The target was small ribosomal subunit protein bS20 from an Acidobacteriota bacterium, possibly just one domain of it. The site was a largely helical surface, with a hydrophobic middle bordered by polar and charged side chains.

Target sequence: MANIKSAAKKARRDVKARLRNRGSRSSLKTQLKSFDALILSGNRAEALKLLPAIFGLVDRAQKTGLIHKNAANRKKSRLSIKVKKLK

Starting binder, a nanobody (VHH): QVKLEESGGGLVQAGRSLRLSCAASEHLSSFNFMGWFRQAPGKERESVAVIVIGNGFISYADSVKGRFTISRDNAKKTLYLQMNSLKPEDTAVYYCAAIPAKRPSKMSWGQGTQVTVSS

This is the structural model for those sequences.
């Protein structure tokens, strides 16, 4: 009896974790697209003002397991390059 | 057209607190990002605190972590900045800014509110 209830509780927790991670990854993509749009419009000064917050967002995603360290580093490097190209 | 209006600035002694408000003309869910920025005399405007509206992620500048708290009231369409343990180096014009979800290529800015911290 106790083992059955424990297994059911764990299963509910696993489903909630998967749904949370899917939503968090989709939200990350949306925010990065919004920042990319700012870059594409040529607003270098405004992009620079937001860059620390965007780096924090990427670092948080890596720390919480949404993306691997190498992917986070590549993303930040690519964002820095994009902002530098705006001149 | 998005409008942002800051209030709550003023002259305050070091160690005291102030709360800034930013009233938006639209529901806050219409933005991807909102935040507080500041510009001290002779310096460039810098980010202070930014919130990602969709998931609630918050980023603070290192110089204000533990002292400042960004928050919001969706019903009032208002973003807040609680500034505790104020220091003279916090003296600046504070600006509210937001990036609309529909127009993400441009930040909307408020007019700014002066915060002066005397020692």

Nothing was measured in a lab: the structures were predicted, and every outcome was judged by computation. Numbering runs sequentially along each chain and follows no antibody scheme.

At the start, the binder's F33 in CDR1 and V50 and F57 in CDR2 covered the target's hydrophobic L50, A53, I54 and L57. CDR3 ran past target A37, S41, N43 and E46, while framework residues F37, R45 and W109 lay against target K49. Each variant was compared with the parent sequence, meaning the best design up to that point.

S59F replaced a CDR2 serine that touched target A53. The variant was a keeper, predicted to bind the target better, and became the parent sequence. The phenylalanine reached target P52 as well as A53, probably because a flat ring could cover these compact nonpolar residues as serine could not.

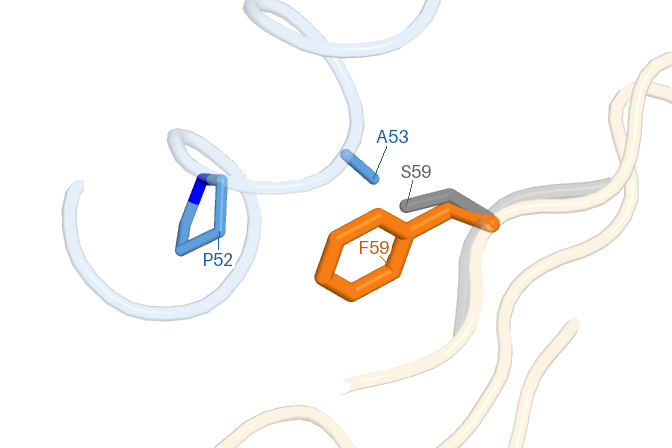
S59F is shown beside target P52 and A53, with the old side chain gray, the new one orange and target residues blue. These views use one predicted model apiece and draw its polar contacts as dashes; only those that persist from model to model count as bonds in the text.

N32Q+M107H changed a CDR1 asparagine hydrogen-bonded to target S34, and a CDR3 methionine that touched target L38 and E46 and bonded to E46 through its backbone. Predicted binding strength was far lower than for the parent sequence. The variant could not be placed reliably on the target, so no contacts explained the loss, and neither substitution could be singled out.

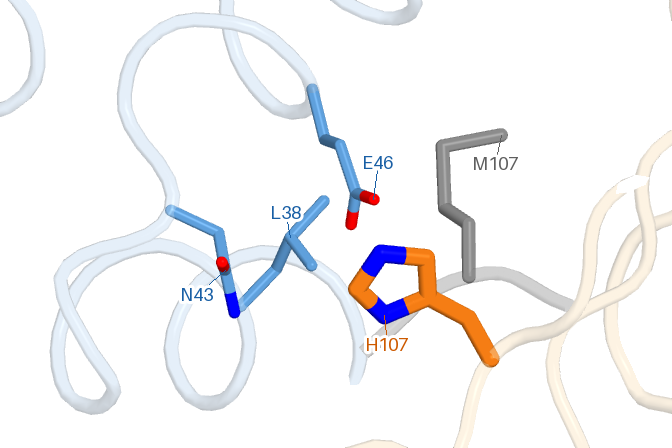
M107H is shown with target L38, N43 and E46, the variant overlaid on the parent's pose.

F33W enlarged a CDR1 ring that rested on target Q31, L50 and I54. The binder bearing it underperformed the parent sequence in the prediction. Tryptophan kept those partners, added target A53 and L57, and hydrogen-bonded to Q31, so lost contacts were not the cause. The larger ring may have fitted less comfortably despite touching more.

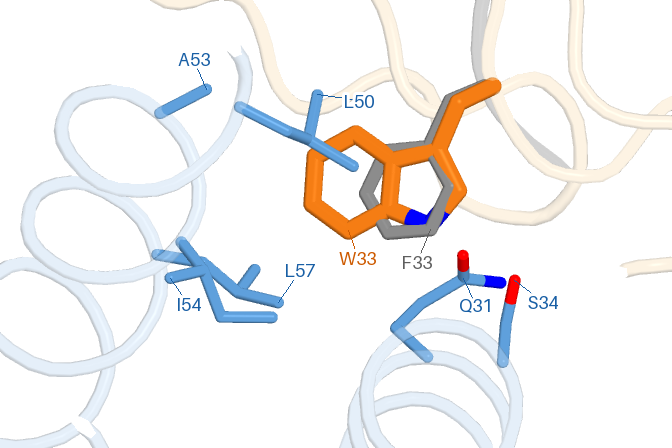
F33W is shown among target Q31, S34, L50, A53, I54 and L57.

R103Y exchanged a CDR3 arginine that had no lasting contact with the target. The prediction showed no gain and no loss, and the parent sequence stayed. Tyrosine found no consistent partner either, suggesting that neither charge nor ring mattered much here.

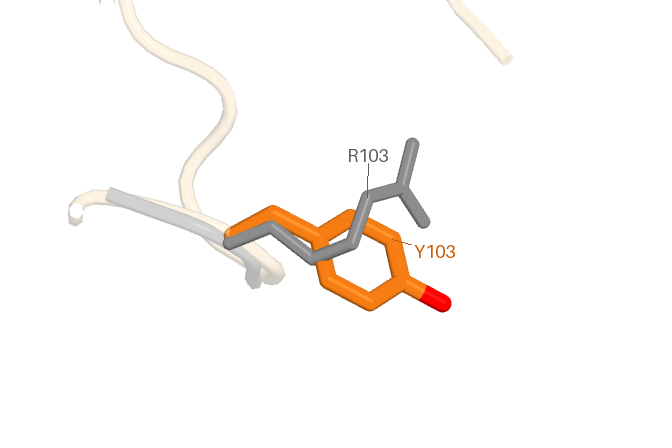
R103Y is shown with no target residue near enough to draw.

F59N put a small amide in place of the binder's ring over target P52 and A53. Computed binding strength was lower than for the parent sequence. Asparagine touched only A53. Elsewhere, target L50 traded binder F33 for I99 and M107, and M107 left target L38. A polar group was probably a poorer cover for this nonpolar patch.

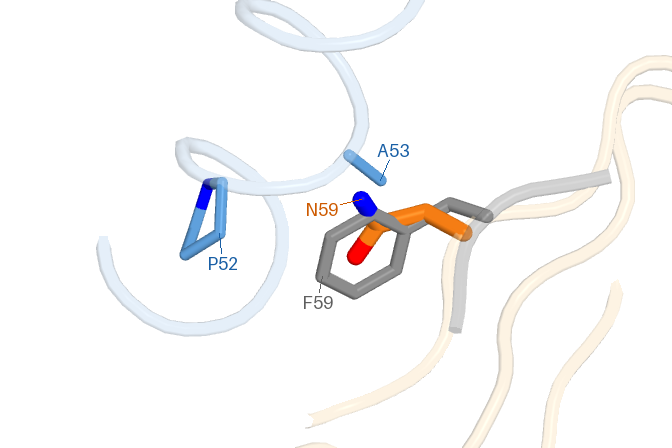
F59N is shown beside target P52 and A53.

P100Y+R103Y changed two CDR3 residues, neither in regular contact with the target. The binder bearing both was predicted to outperform the parent sequence, and the pair was carried forward. Neither tyrosine settled against the target, but binder N32 gained a hydrogen bond to target Q31, keeping its bond to target S34 while losing its packing there. Since R103Y alone had been neutral, P100Y was implicated, by itself or together with Y103. Removing the proline may have let the loop adjust, though direct contacts offered no explanation.

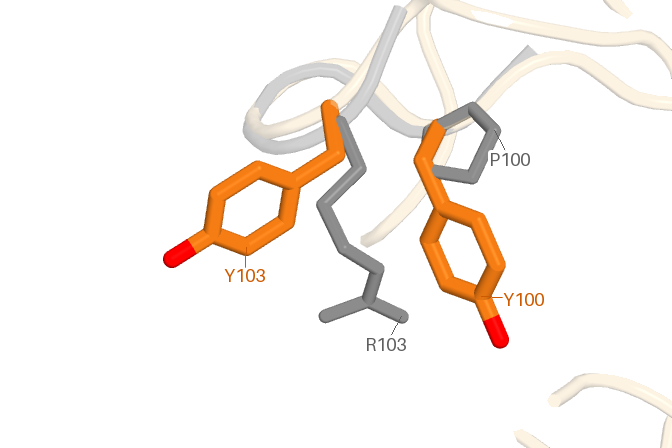
P100Y+R103Y is shown with no target residue close enough to include.

N32L made the binder residue that hydrogen-bonded to target Q31 and S34 nonpolar. This variant was dropped, as it was predicted to bind far worse. Leucine leaned on Q31 and formed neither bond. Because it is close to asparagine in size, the missing polar groups were the likely cause.

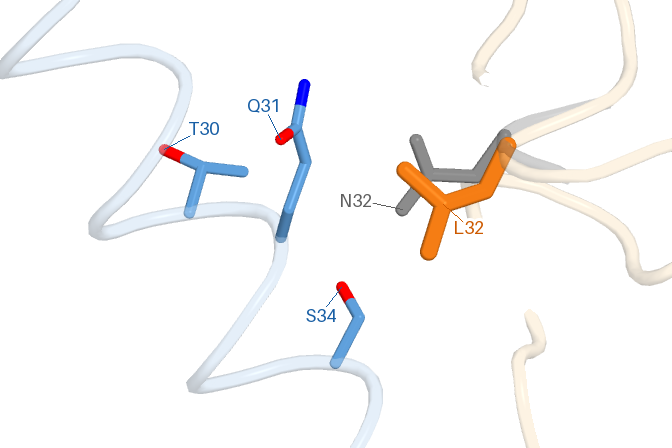
N32L is shown with target T30, Q31 and S34.

F59V substituted a short, branched side chain for the binder's ring on target P52 and A53. Modelled binding strength fell far below that of the parent sequence. Valine touched target A53, G56 and L57 but missed P52. Binder F33 and V52 picked up target L57, while binder F57 lost target G56 and binder N32 lost its bond to target Q31. Hydrophobicity alone apparently could not replace the ring.

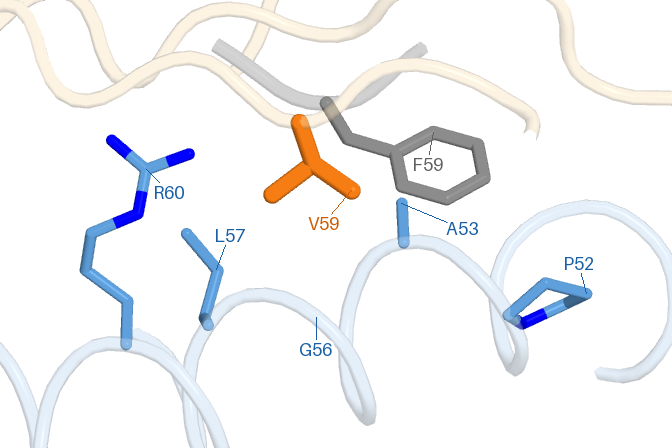
F59V is shown with target P52, A53, G56, L57 and R60.

F57L altered the CDR2 phenylalanine lying across target G56, L57 and R60. In the prediction, this binder underperformed the parent sequence by a wide margin. The new leucine only grazed target L57 and R60. Binder V52 gained target L57, but binder N32 no longer bonded to target Q31. Glycine leaves a helix's backbone exposed, and a flat ring probably suited the surface at G56 better than a branched chain.

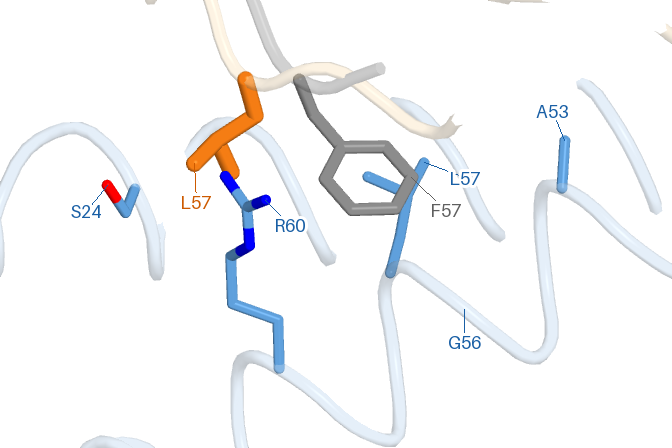
Binder substitution F57L is shown with target S24, A53, G56, L57 and R60.

N55D gave a negative charge to a CDR2 residue hydrogen-bonded to target S27. The variant was predicted to bind better and was kept as the parent sequence. Aspartate preserved that bond and added a salt bridge with target R60. Binder F33 and V52 also reached target L57, while binder S105 lost its backbone bond to target S41. The gain plausibly came from matching the arginine's charge with almost no change in shape.

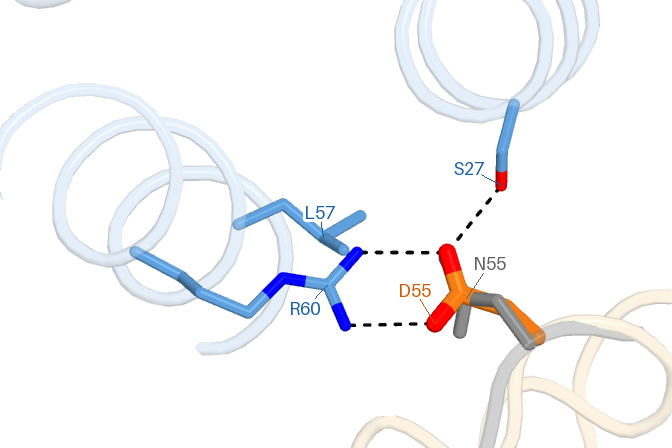
N55D is shown with target S27, L57 and R60.

V50I+F57M changed the CDR2 valine on target L50 and A53, along with the ring on target G56, L57 and R60. Expected binding strength was far lower than for the parent sequence. Isoleucine retained only A53, methionine gave up G56 to binder F59, and the bond from binder N32 to target Q31 disappeared. Poorer packing at either position could have been responsible.

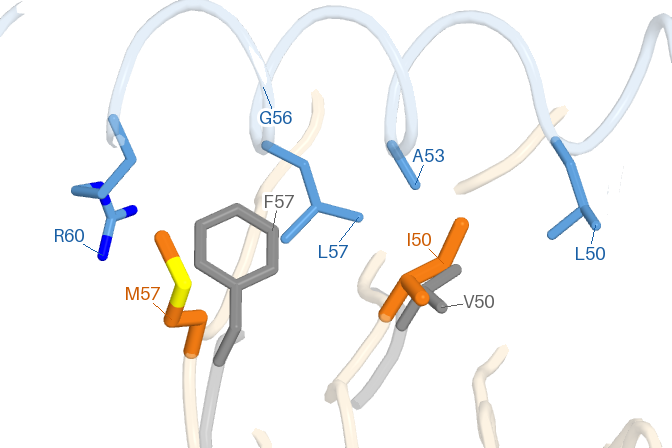
V50I+F57M is shown with target L50, A53, G56, L57 and R60.

N32H placed an imidazole where the binder's amide bonded to target Q31 and S34. The binder bearing it was predicted to underperform the parent sequence. Histidine kept the S34 bond and rested against target T30 and Q31 without bonding to them. Retaining part of the polar pairing may explain why the setback was milder than with leucine.

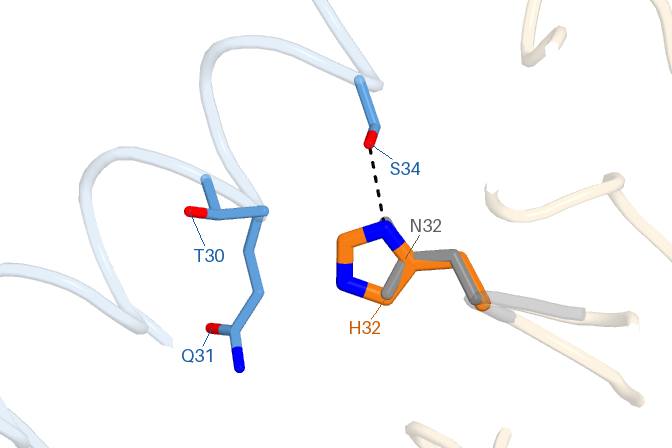
N32H is shown with target T30, Q31 and S34.

F59S+M107L restored the binder's original serine in place of the ring on target P52 and A53, and replaced the methionine then touching target E46 and L50. The variant was dropped, with much worse predicted binding. Leucine reproduced methionine's contacts, including the backbone bond to E46, whereas serine lost P52. Binder F33 and V50 both left target L50, although CDR3 gained contacts with target L38 and S41. Earlier results made the missing ring the likelier cause, but M107L was never tested alone.

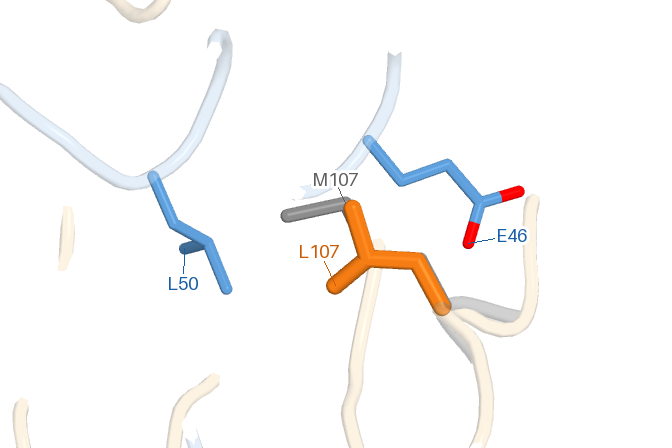
M107L is shown with target E46 and L50.

F57H+S105I changed the binder's ring on target G56, L57 and R60, and a CDR3 serine whose backbone bonded to target N43. Computed binding strength was far below that of the parent sequence. Histidine lost G56 and hydrogen-bonded to R60, whose salt bridge with binder D55 disappeared. Isoleucine touched target A37 and L38, its backbone bond moved to target S41, and binder P104 left target S34. Disruption around R60 was a plausible cause, though the two effects were not separated.

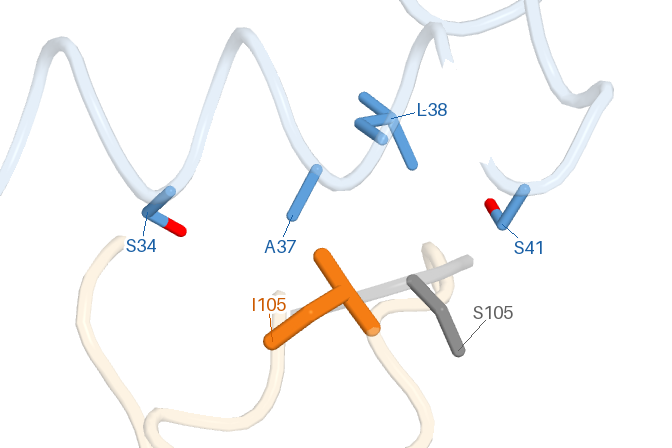
S105I is shown with target S34, A37, L38 and S41.

F59Y+S105M added a hydroxyl to the binder's ring on target P52 and A53, and replaced the serine bonded to target N43. This binder was predicted to perform like the parent sequence, which was retained. Tyrosine held both of the ring's partners. Methionine touched target S41 and made backbone bonds to S41 and N43, and the backbones of binder P104 and target L38 also bonded. The result fitted a preference for an aromatic ring at binder position 59.

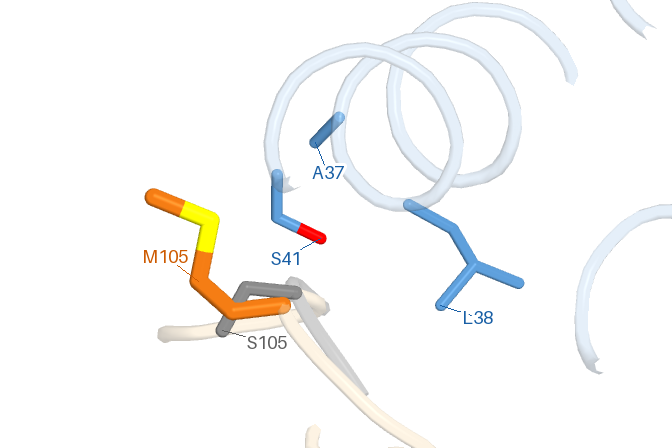
S105M is shown with target A37, L38 and S41.

P104W replaced the CDR3 proline resting on target S34 and A37. The variant was predicted to bind worse and was set aside. Tryptophan kept both contacts and gained a backbone bond to the backbone of target L38, so the contacts did not account for the decline. Proline's rigidity or small size may have suited the loop.

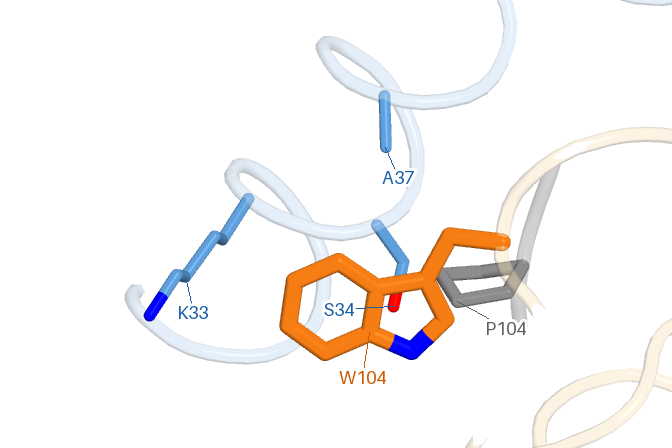
P104W is shown with target K33, S34 and A37.

F59L exchanged the binder's ring over target P52 and A53 for a sizeable aliphatic chain. Predicted binding strength was much lower than for the parent sequence. Leucine still touched both residues, although binder V50 lost target L50. Merely reaching P52 therefore seemed insufficient, and a broad aromatic face best explained the results across this position.

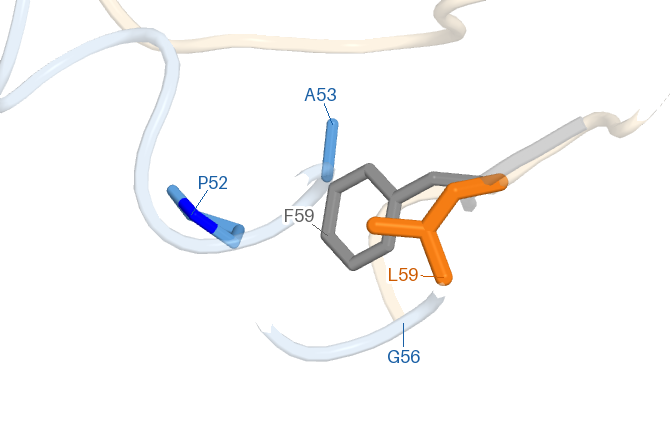
F59L is shown with target P52, A53 and G56.

S105Y enlarged the CDR3 serine whose backbone bonded to target N43. The binder bearing it matched the parent sequence in the prediction and was not adopted. Tyrosine preserved the bond and added contact with target A37. A position acting mainly through its backbone could plausibly accept a large side chain without profiting from it.

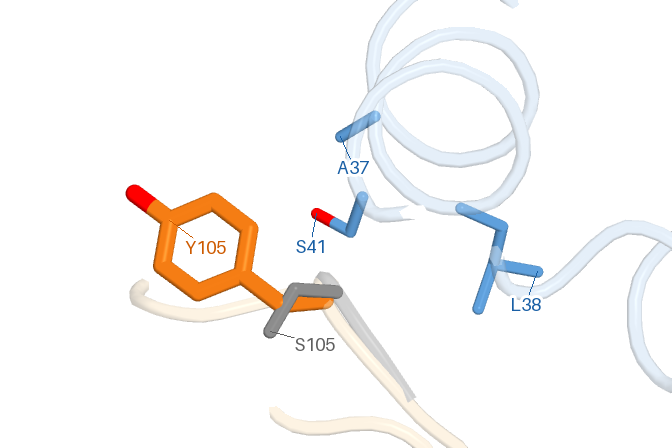
S105Y is shown with target A37, L38 and S41.

V50Y introduced a large ring at the CDR2 valine against target L50 and A53. The variant was predicted to bind far worse and was dropped. No dependable arrangement of the complex emerged, leaving no contacts to interpret. Tyrosine may have been too bulky for the middle of the interface.

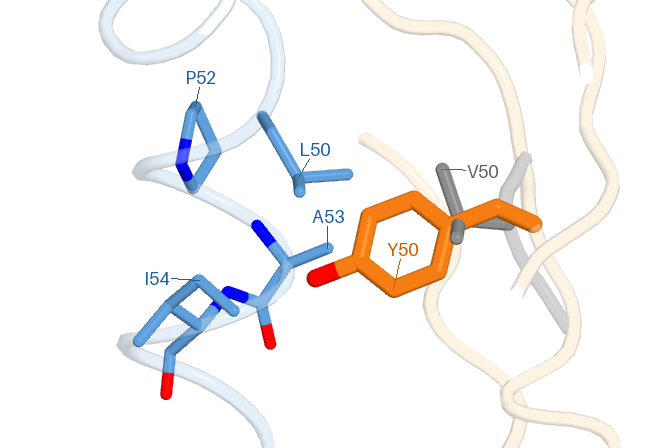
V50Y is shown with target L50, P52, A53 and I54, the variant overlaid on the parent's pose.

The best design overall was N55D+S59F+P100Y+R103Y. It was predicted to bind far better than the starting nanobody, and its interface was modelled with confidence.

Final sequence: QVKLEESGGGLVQAGRSLRLSCAASEHLSSFNFMGWFRQAPGKERESVAVIVIGDGFIFYADSVKGRFTISRDNAKKTLYLQMNSLKPEDTAVYYCAAIYAKYPSKMSWGQGTQVTVSS

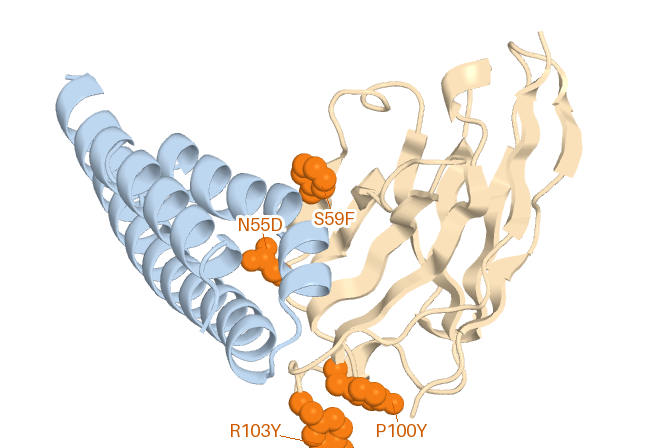
The whole final complex is shown with the target pale blue, the binder pale orange and side chains that differ from the start as orange spheres.

The predictions favored aromatic rings along the target helix running from P52 to R60. Binder position 59 did best with phenylalanine over target P52 and A53, with tyrosine tolerated in a paired substitution, and position 57 did best with phenylalanine across target G56, L57 and R60. Beside them, binder F33 and V50 covered the hydrophobic middle. At the polar border, the preferred binder residues were D55, pairing with target S27 and R60, and N32, bonding to target Q31 and S34.

In CDR3, the predictions favored keeping P104 and carrying Y100 with Y103, while position 105 tolerated a larger side chain without benefit. Binder M107 and the untested framework residues F37, R45 and W109 covered the region around target E46 and K49. The changes to avoid, on this computed evidence, were non-aromatic residues at binder position 59, replacements for F57 or N32, and bulkier rings at 33, 50 or 104, even where they added contacts.